# Recognition of a DUF1918 domain by an antibody Fv

## The target and its site

The target was a DUF1918 domain-containing protein from Actinomycetota, and the sequence studied may be one domain of it.

Target sequence: MEIGTRVEVRNNFDHEWARGFEVIEVDMVSEEPAYRVKRTADGRPLPVWFTEDSIREERRGRGMWWV

The binder was an antibody Fv, a paired heavy and light variable domain.

Starting design: VH: EVQLVQSGAEVKKPGSSVKVSCKASGYTFSSYDINWVRQAPGQGLEWMGEIMPILDIPFYAQKFQGRVTITADKSTSTAYMELSSLRSEDTAVYYCARLDFEEDTPLGFDYWGQGTTVTVSS VL: DIQMTQSPSSLSASVGDRVTITCRISENVYKNFAWYQQKPGKAPKLLIYAADNLEDGVPSRFSGSGSGTDFTLTISSLQPEDFATYYCQHQYGTEYTFGQGTKLEIK

Residues were numbered sequentially along each chain. Structures and binding effects alike were computed, the latter by scoring modelled interfaces; nothing was measured.

The site combined strands and loops. Arg39 and Arg44 of the target gave it positive charge, Asp14 and Glu16 formed an acidic edge, and Val9, Ala18, Phe21, Leu46 and Pro47 offered nonpolar surface. In the starting model, heavy Asp33 and Glu50 formed salt bridges with the arginines, and heavy Lys74 paired with Asp14 and Glu16. Heavy Leu55 and Ile57 covered nonpolar surface, while the light chain approached Arg44 through CDR-L3. Each mutant below was compared with the best design at that point, called the parent.

## Where CDR-H3 meets CDR-L3

The first mutant combined heavy Phe101Leu, light Gln91Leu and light Thr94Glu. Its predicted binding far surpassed that of the parent, and all three edits were carried forward. Leu101 kept the contacts of Phe101 with target Arg39 and Ala41, and position 91 stayed marginal. Glu94 retained the backbone hydrogen bond to Arg44 and added contact with Pro45. Elsewhere, the side chain of light Asn32 gained a hydrogen bond to the backbone of Ala41. A negative charge near Arg44 may have helped, but the three contributions could not be separated.

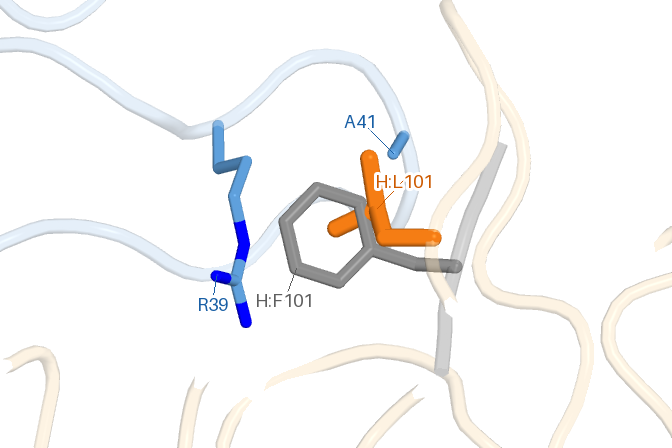
Heavy Phe101Leu, with the old side chain in gray, the new one in orange and target residues Arg39 and Ala41 in blue. The close-ups each come from a single predicted structure, whose polar contacts are dashed; the discussion ignores those that don't recur across predictions.

## CDR-H2 and the rim of CDR-L3

With heavy Ile57Leu installed, the binder was predicted to prove equivalent to the parent, which was retained. Ile57 had rested on target Pro47; Leu57 also reached Leu46 and Val48. Heavy Leu55 lost contact with Phe21, however, and heavy Pro106 lost Asp42. These losses may have offset the local gain.

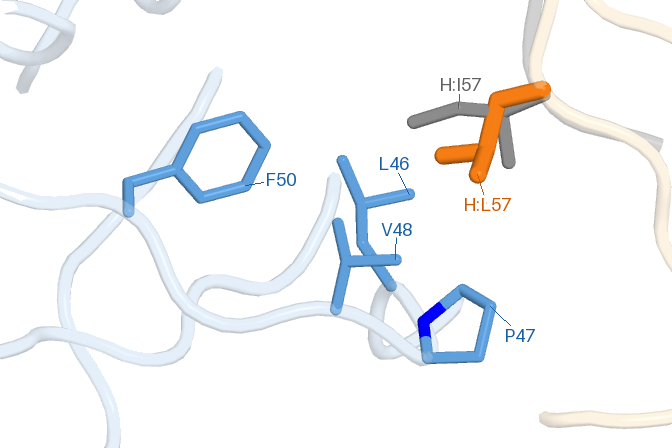
Heavy Ile57Leu beside target residues Leu46, Pro47, Val48 and Phe50.

Under the light Tyr92Arg edit, interaction with the target was predicted to be essentially unaffected, and the parent stood. Tyr92 had lain against target Asp42 and Gly43. Arg92 kept Asp42, gave up Gly43 and gained a side-chain hydrogen bond to the backbone of Asp42. The new polar contact plausibly compensated for the lost aromatic surface.

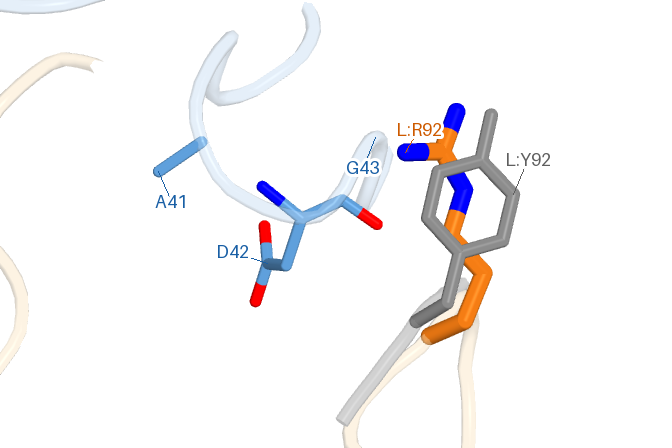
Light Tyr92Arg beside target residues Ala41, Asp42 and Gly43.

Predicted binding by the heavy Leu55Ile mutant trailed that of the parent, so leucine stayed. Leu55 had touched Val9, Arg10, Ala18 and Phe21 of the target, with a backbone hydrogen bond to Asn11. Ile55 kept that bond, Val9 and Arg10, but lost Ala18 and Phe21. The two side chains are equal in size, so the different branching of isoleucine probably suited this nonpolar pocket less well.

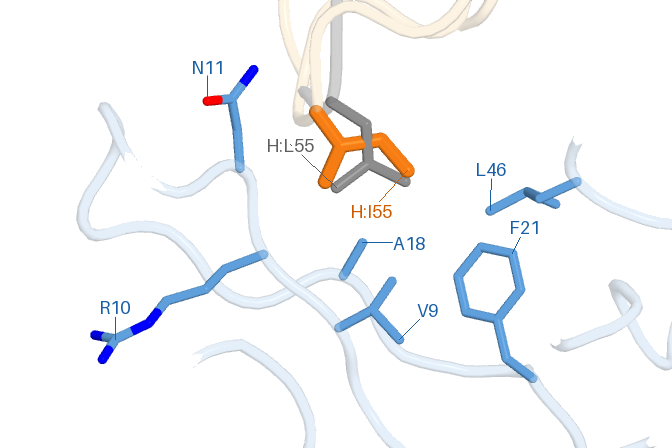
Heavy Leu55Ile beside target residues Val9, Arg10, Asn11, Ala18, Phe21 and Leu46.

With heavy Ile57Val installed, the binder was predicted to prove inferior to the parent, which was kept. Both side chains touched target Pro47, so the list of contacts did not itself explain the drop. Valine is smaller, and probably covered less of the nonpolar surface.

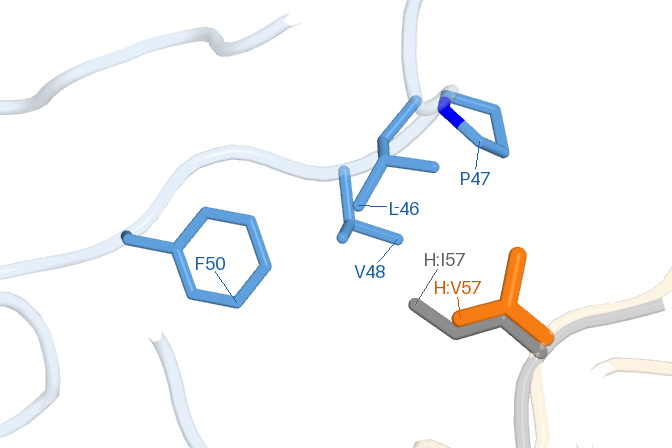
Heavy Ile57Val beside target residues Leu46, Pro47, Val48 and Phe50.

Under the heavy Phe59Leu edit, interaction with the target was predicted to be much the same, and the parent was unchanged. Phe59 had covered Arg44, Leu46 and Pro47 of the target; Leu59 kept Arg44 and Pro47. Heavy Met52 meanwhile exchanged Phe21 for Leu46. An aromatic ring was apparently not essential here, provided that the side chain remained nonpolar.

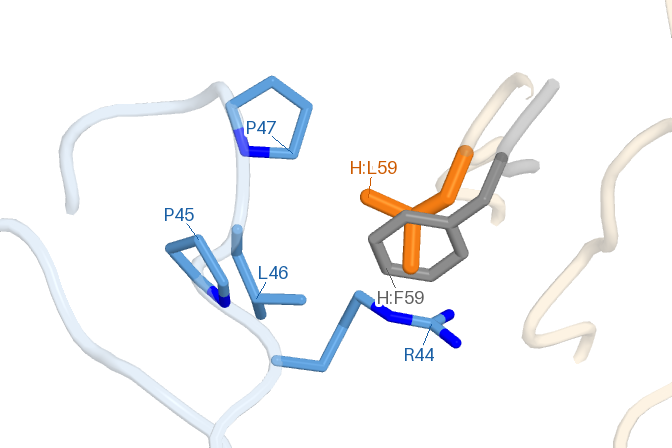
Heavy Phe59Leu beside target residues Arg44, Pro45, Leu46 and Pro47.

## CDR-H3 and the loops around it

The next mutant carried heavy Met52Asn, Pro53Leu and Asp104Gly. Its predicted binding trailed far behind that of the parent, and none of the edits was retained. In the parent, Met52 touched target Phe21, Pro53 had no stable contact, and Asp104 formed a salt bridge with Arg6 and a hydrogen bond to Thr40. The model gave no reliable placement for the mutant, so its new contacts could not be read. Losing both a nonpolar side chain and a charged one may have contributed, in unknown proportion.

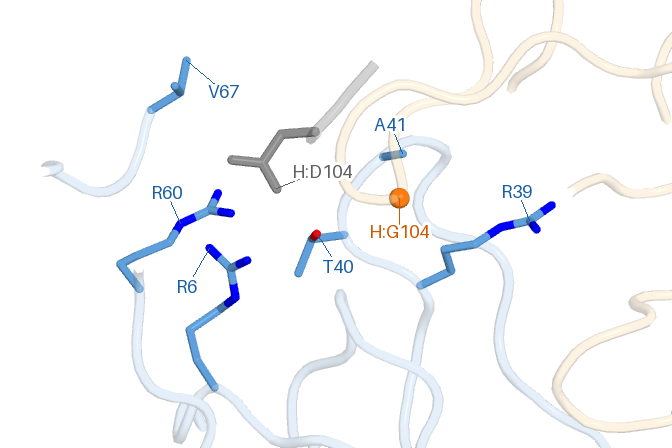
Heavy Asp104Gly, laid onto the earlier design's pose, beside target residues Arg6, Arg39, Thr40, Ala41, Arg60 and Val67.

With heavy Leu101Met, light Leu91Ala and light Tyr92Ile installed together, the binder was predicted to prove inferior, and the parent was kept. Met101 still touched target Arg39 and Ala41, and position 91 remained peripheral to Asp42. Ile92 kept Asp42 but lost Gly43, and heavy Pro106 lost Asp42. Heavy Glu103 gained a salt bridge with Arg19, evidently without making up the difference. Reduced contact around Asp42 and Gly43 was one possible cause, though no single edit could be blamed.

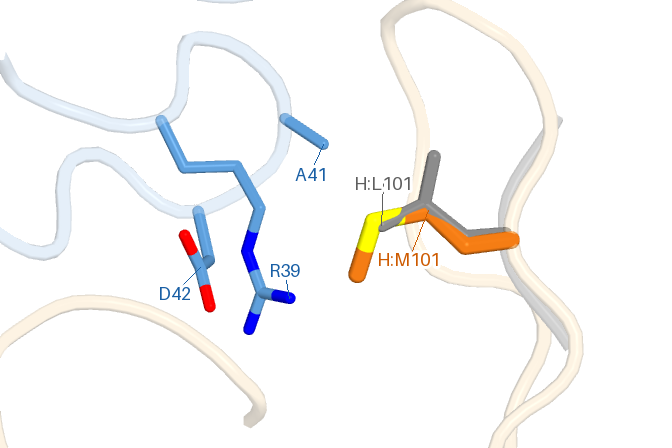
Heavy Leu101Met beside target residues Arg39, Ala41 and Asp42.

Under the combined heavy edits Asp33Thr, Leu55Pro and Leu99Thr, interaction with the target was predicted to be strongly disfavoured, and the parent remained. Asp33 had formed a salt bridge with target Arg39, Leu55 had filled its pocket, and Leu99 had made only slight contact with Arg39. The mutant's pose was too uncertain to interpret. Threonine carries no charge to pair with Arg39, a likely part of the loss, but the edits were not tested separately.

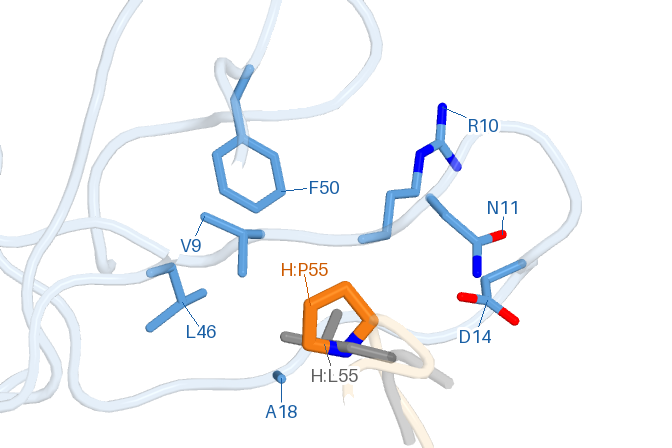
Heavy Leu55Pro beside target residues Val9, Arg10, Asn11, Asp14, Ala18, Leu46 and Phe50.

Predicted binding by the heavy Asp104Leu mutant trailed that of the parent, so aspartate stayed. The salt bridge with target Arg6 and the hydrogen bond to Thr40 disappeared, and Leu104 rested on Gly20 instead. An uncharged side chain cannot pair with Arg6, which may account for some of the drop.

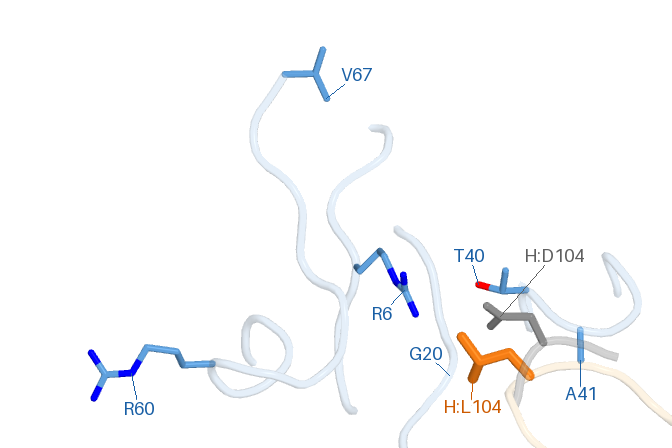
Heavy Asp104Leu beside target residues Arg6, Gly20, Thr40, Ala41, Arg60 and Val67.

## The Leu55 pocket and its surroundings

With heavy Leu55Phe installed, the binder was predicted to prove far inferior, and the parent was retained. Phe55 kept target Val9 and Phe21 and reached Asn11, Leu46 and Phe50, but lost Arg10, Ala18 and the backbone hydrogen bond to Asn11. Heavy Met52, Ile54 and Pro106 also lost contacts. The larger ring was probably too bulky for the site, displacing its neighbours despite its own new contacts.

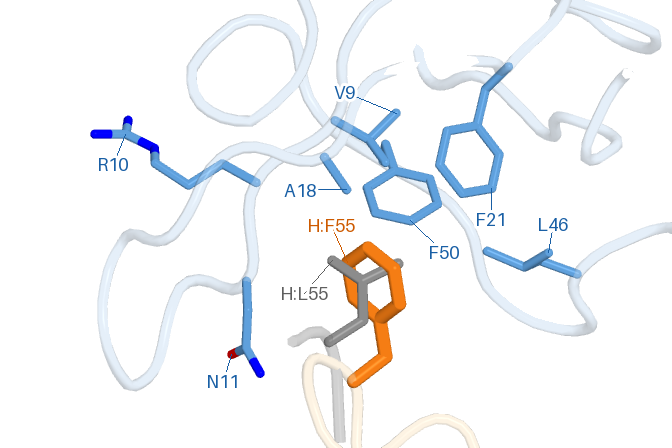
Heavy Leu55Phe beside target residues Val9, Arg10, Asn11, Ala18, Phe21, Leu46 and Phe50.

Under the combined edits heavy Asp104Gly, light Leu91Gln and light Tyr96Ser, interaction with the target was predicted to be about as favourable as before, and the parent stood. Gly104 lost the salt bridge with target Arg6 and the hydrogen bond to Thr40. Ser96 lost the hydrogen bonds of Tyr96 to Arg39 and Asp42 and most of its surface contact, while Gln91 stayed peripheral. Heavy Met52 moved from Phe21 to Arg39 and Leu46, and the backbone hydrogen bond to Arg44 passed from light Glu94 to Glu95. Such rearrangement may have compensated; the contacts did not settle the matter.

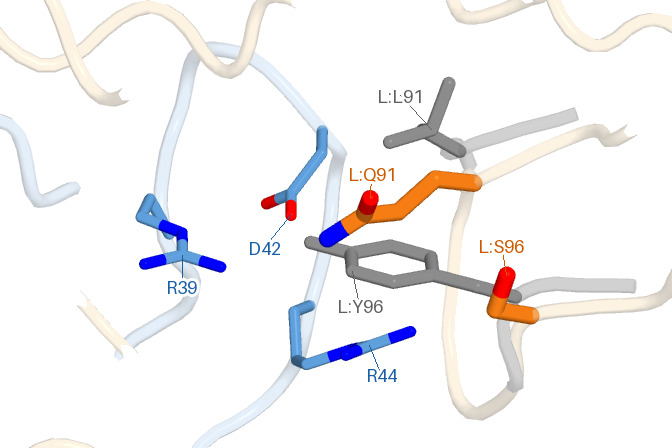
Light Tyr96Ser and Leu91Gln beside target residues Arg39, Asp42 and Arg44.

Predicted binding by the mutant with heavy Ile54Lys, Phe59Glu and Leu101Glu trailed far behind that of the parent, which was kept. Ile54 had touched target Glu16 and Ala18, Phe59 had covered Arg44, Leu46 and Pro47, and Leu101 had lain against Arg39 and Ala41. Each new charge was opposite to that of a nearby target residue, yet no dependable pose resulted. Exchanging three nonpolar side chains for charged ones probably cost more than any new pairing returned.

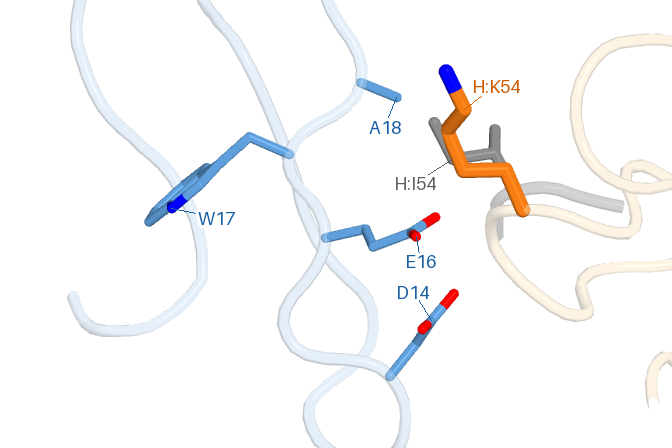
Heavy Ile54Lys beside target residues Asp14, Glu16, Trp17 and Ala18.

## The tip of CDR-H3 and the charged contacts

With heavy Pro106Val installed, the binder was predicted to prove superior, and valine was carried forward. Both side chains touched target Ala41 and Asp42. The recorded gain lay nearby, where the backbone of heavy Glu103 formed a hydrogen bond with the backbone of Ala41. Replacing the rigid proline may have let the loop settle more closely.

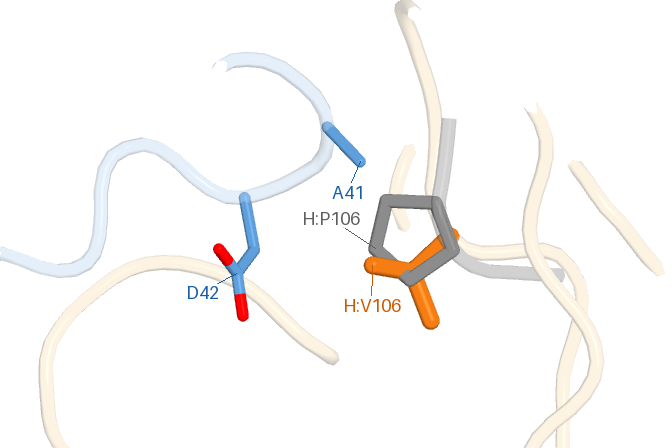
Heavy Pro106Val beside target residues Ala41 and Asp42.

Under the combined heavy edits Ser30His, Glu50Tyr and Asp104Ala, interaction with the target was predicted to be disfavoured, and the parent was unchanged. His30 gained a hydrogen bond to target Glu16. Tyr50, however, replaced the salt bridges of Glu50 with hydrogen bonds to Arg39 and Arg44, and Ala104 lost the salt bridge with Arg6. Heavy Lys74 also lost its pairing with Glu16. The loss of charge pairing was the likeliest cause, though its sources were not isolated.

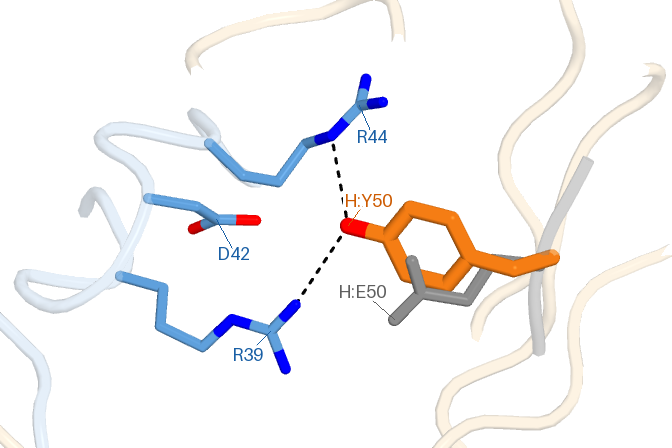
Heavy Glu50Tyr beside target residues Arg39, Asp42 and Arg44.

## The final interface and its requirements

The best design carried heavy Phe101Leu and Pro106Val with light Gln91Leu and Thr94Glu, and was predicted to bind far better than the starting design.

Final design: VH: EVQLVQSGAEVKKPGSSVKVSCKASGYTFSSYDINWVRQAPGQGLEWMGEIMPILDIPFYAQKFQGRVTITADKSTSTAYMELSSLRSEDTAVYYCARLDLEEDTVLGFDYWGQGTTVTVSS VL: DIQMTQSPSSLSASVGDRVTITCRISENVYKNFAWYQQKPGKAPKLLIYAADNLEDGVPSRFSGSGSGTDFTLTISSLQPEDFATYYCQHLYGEEYTFGQGTKLEIK

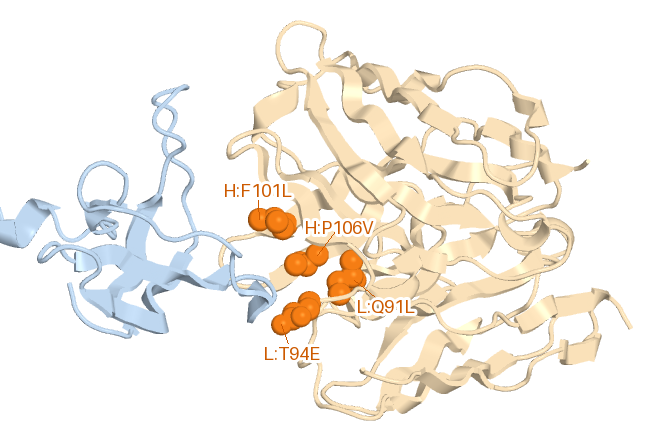
The whole final complex, with the target in pale blue, the binder in pale orange and the side chains that differ from the start as orange spheres.

The predictions favoured a binder that matched the target's arginines with acids and its nonpolar surface with side chains of fitting size. Heavy Asp33 and Glu50 supplied the acids for Arg39 and Arg44; mutants lacking either fared worse, though always with other edits present. Heavy Asp104 paired with Arg6, but its value was less certain, since glycine was tolerated in one combination.

Heavy position 55 was the most exacting: leucine was favoured over isoleucine and, by a wide margin, over phenylalanine. Position 57 accepted isoleucine or leucine, with valine apparently too small, and position 59 accepted phenylalanine or leucine. Valine was preferred to proline at heavy 106. In the light chain, position 92 tolerated tyrosine or arginine against Asp42, while Glu94 belonged to a favourable combination without proven individual credit.

The changes to avoid were therefore a bulky ring at heavy 55, the removal of acids facing the arginines, and, more tentatively, charges placed together on the nonpolar positions 54, 59 and 101.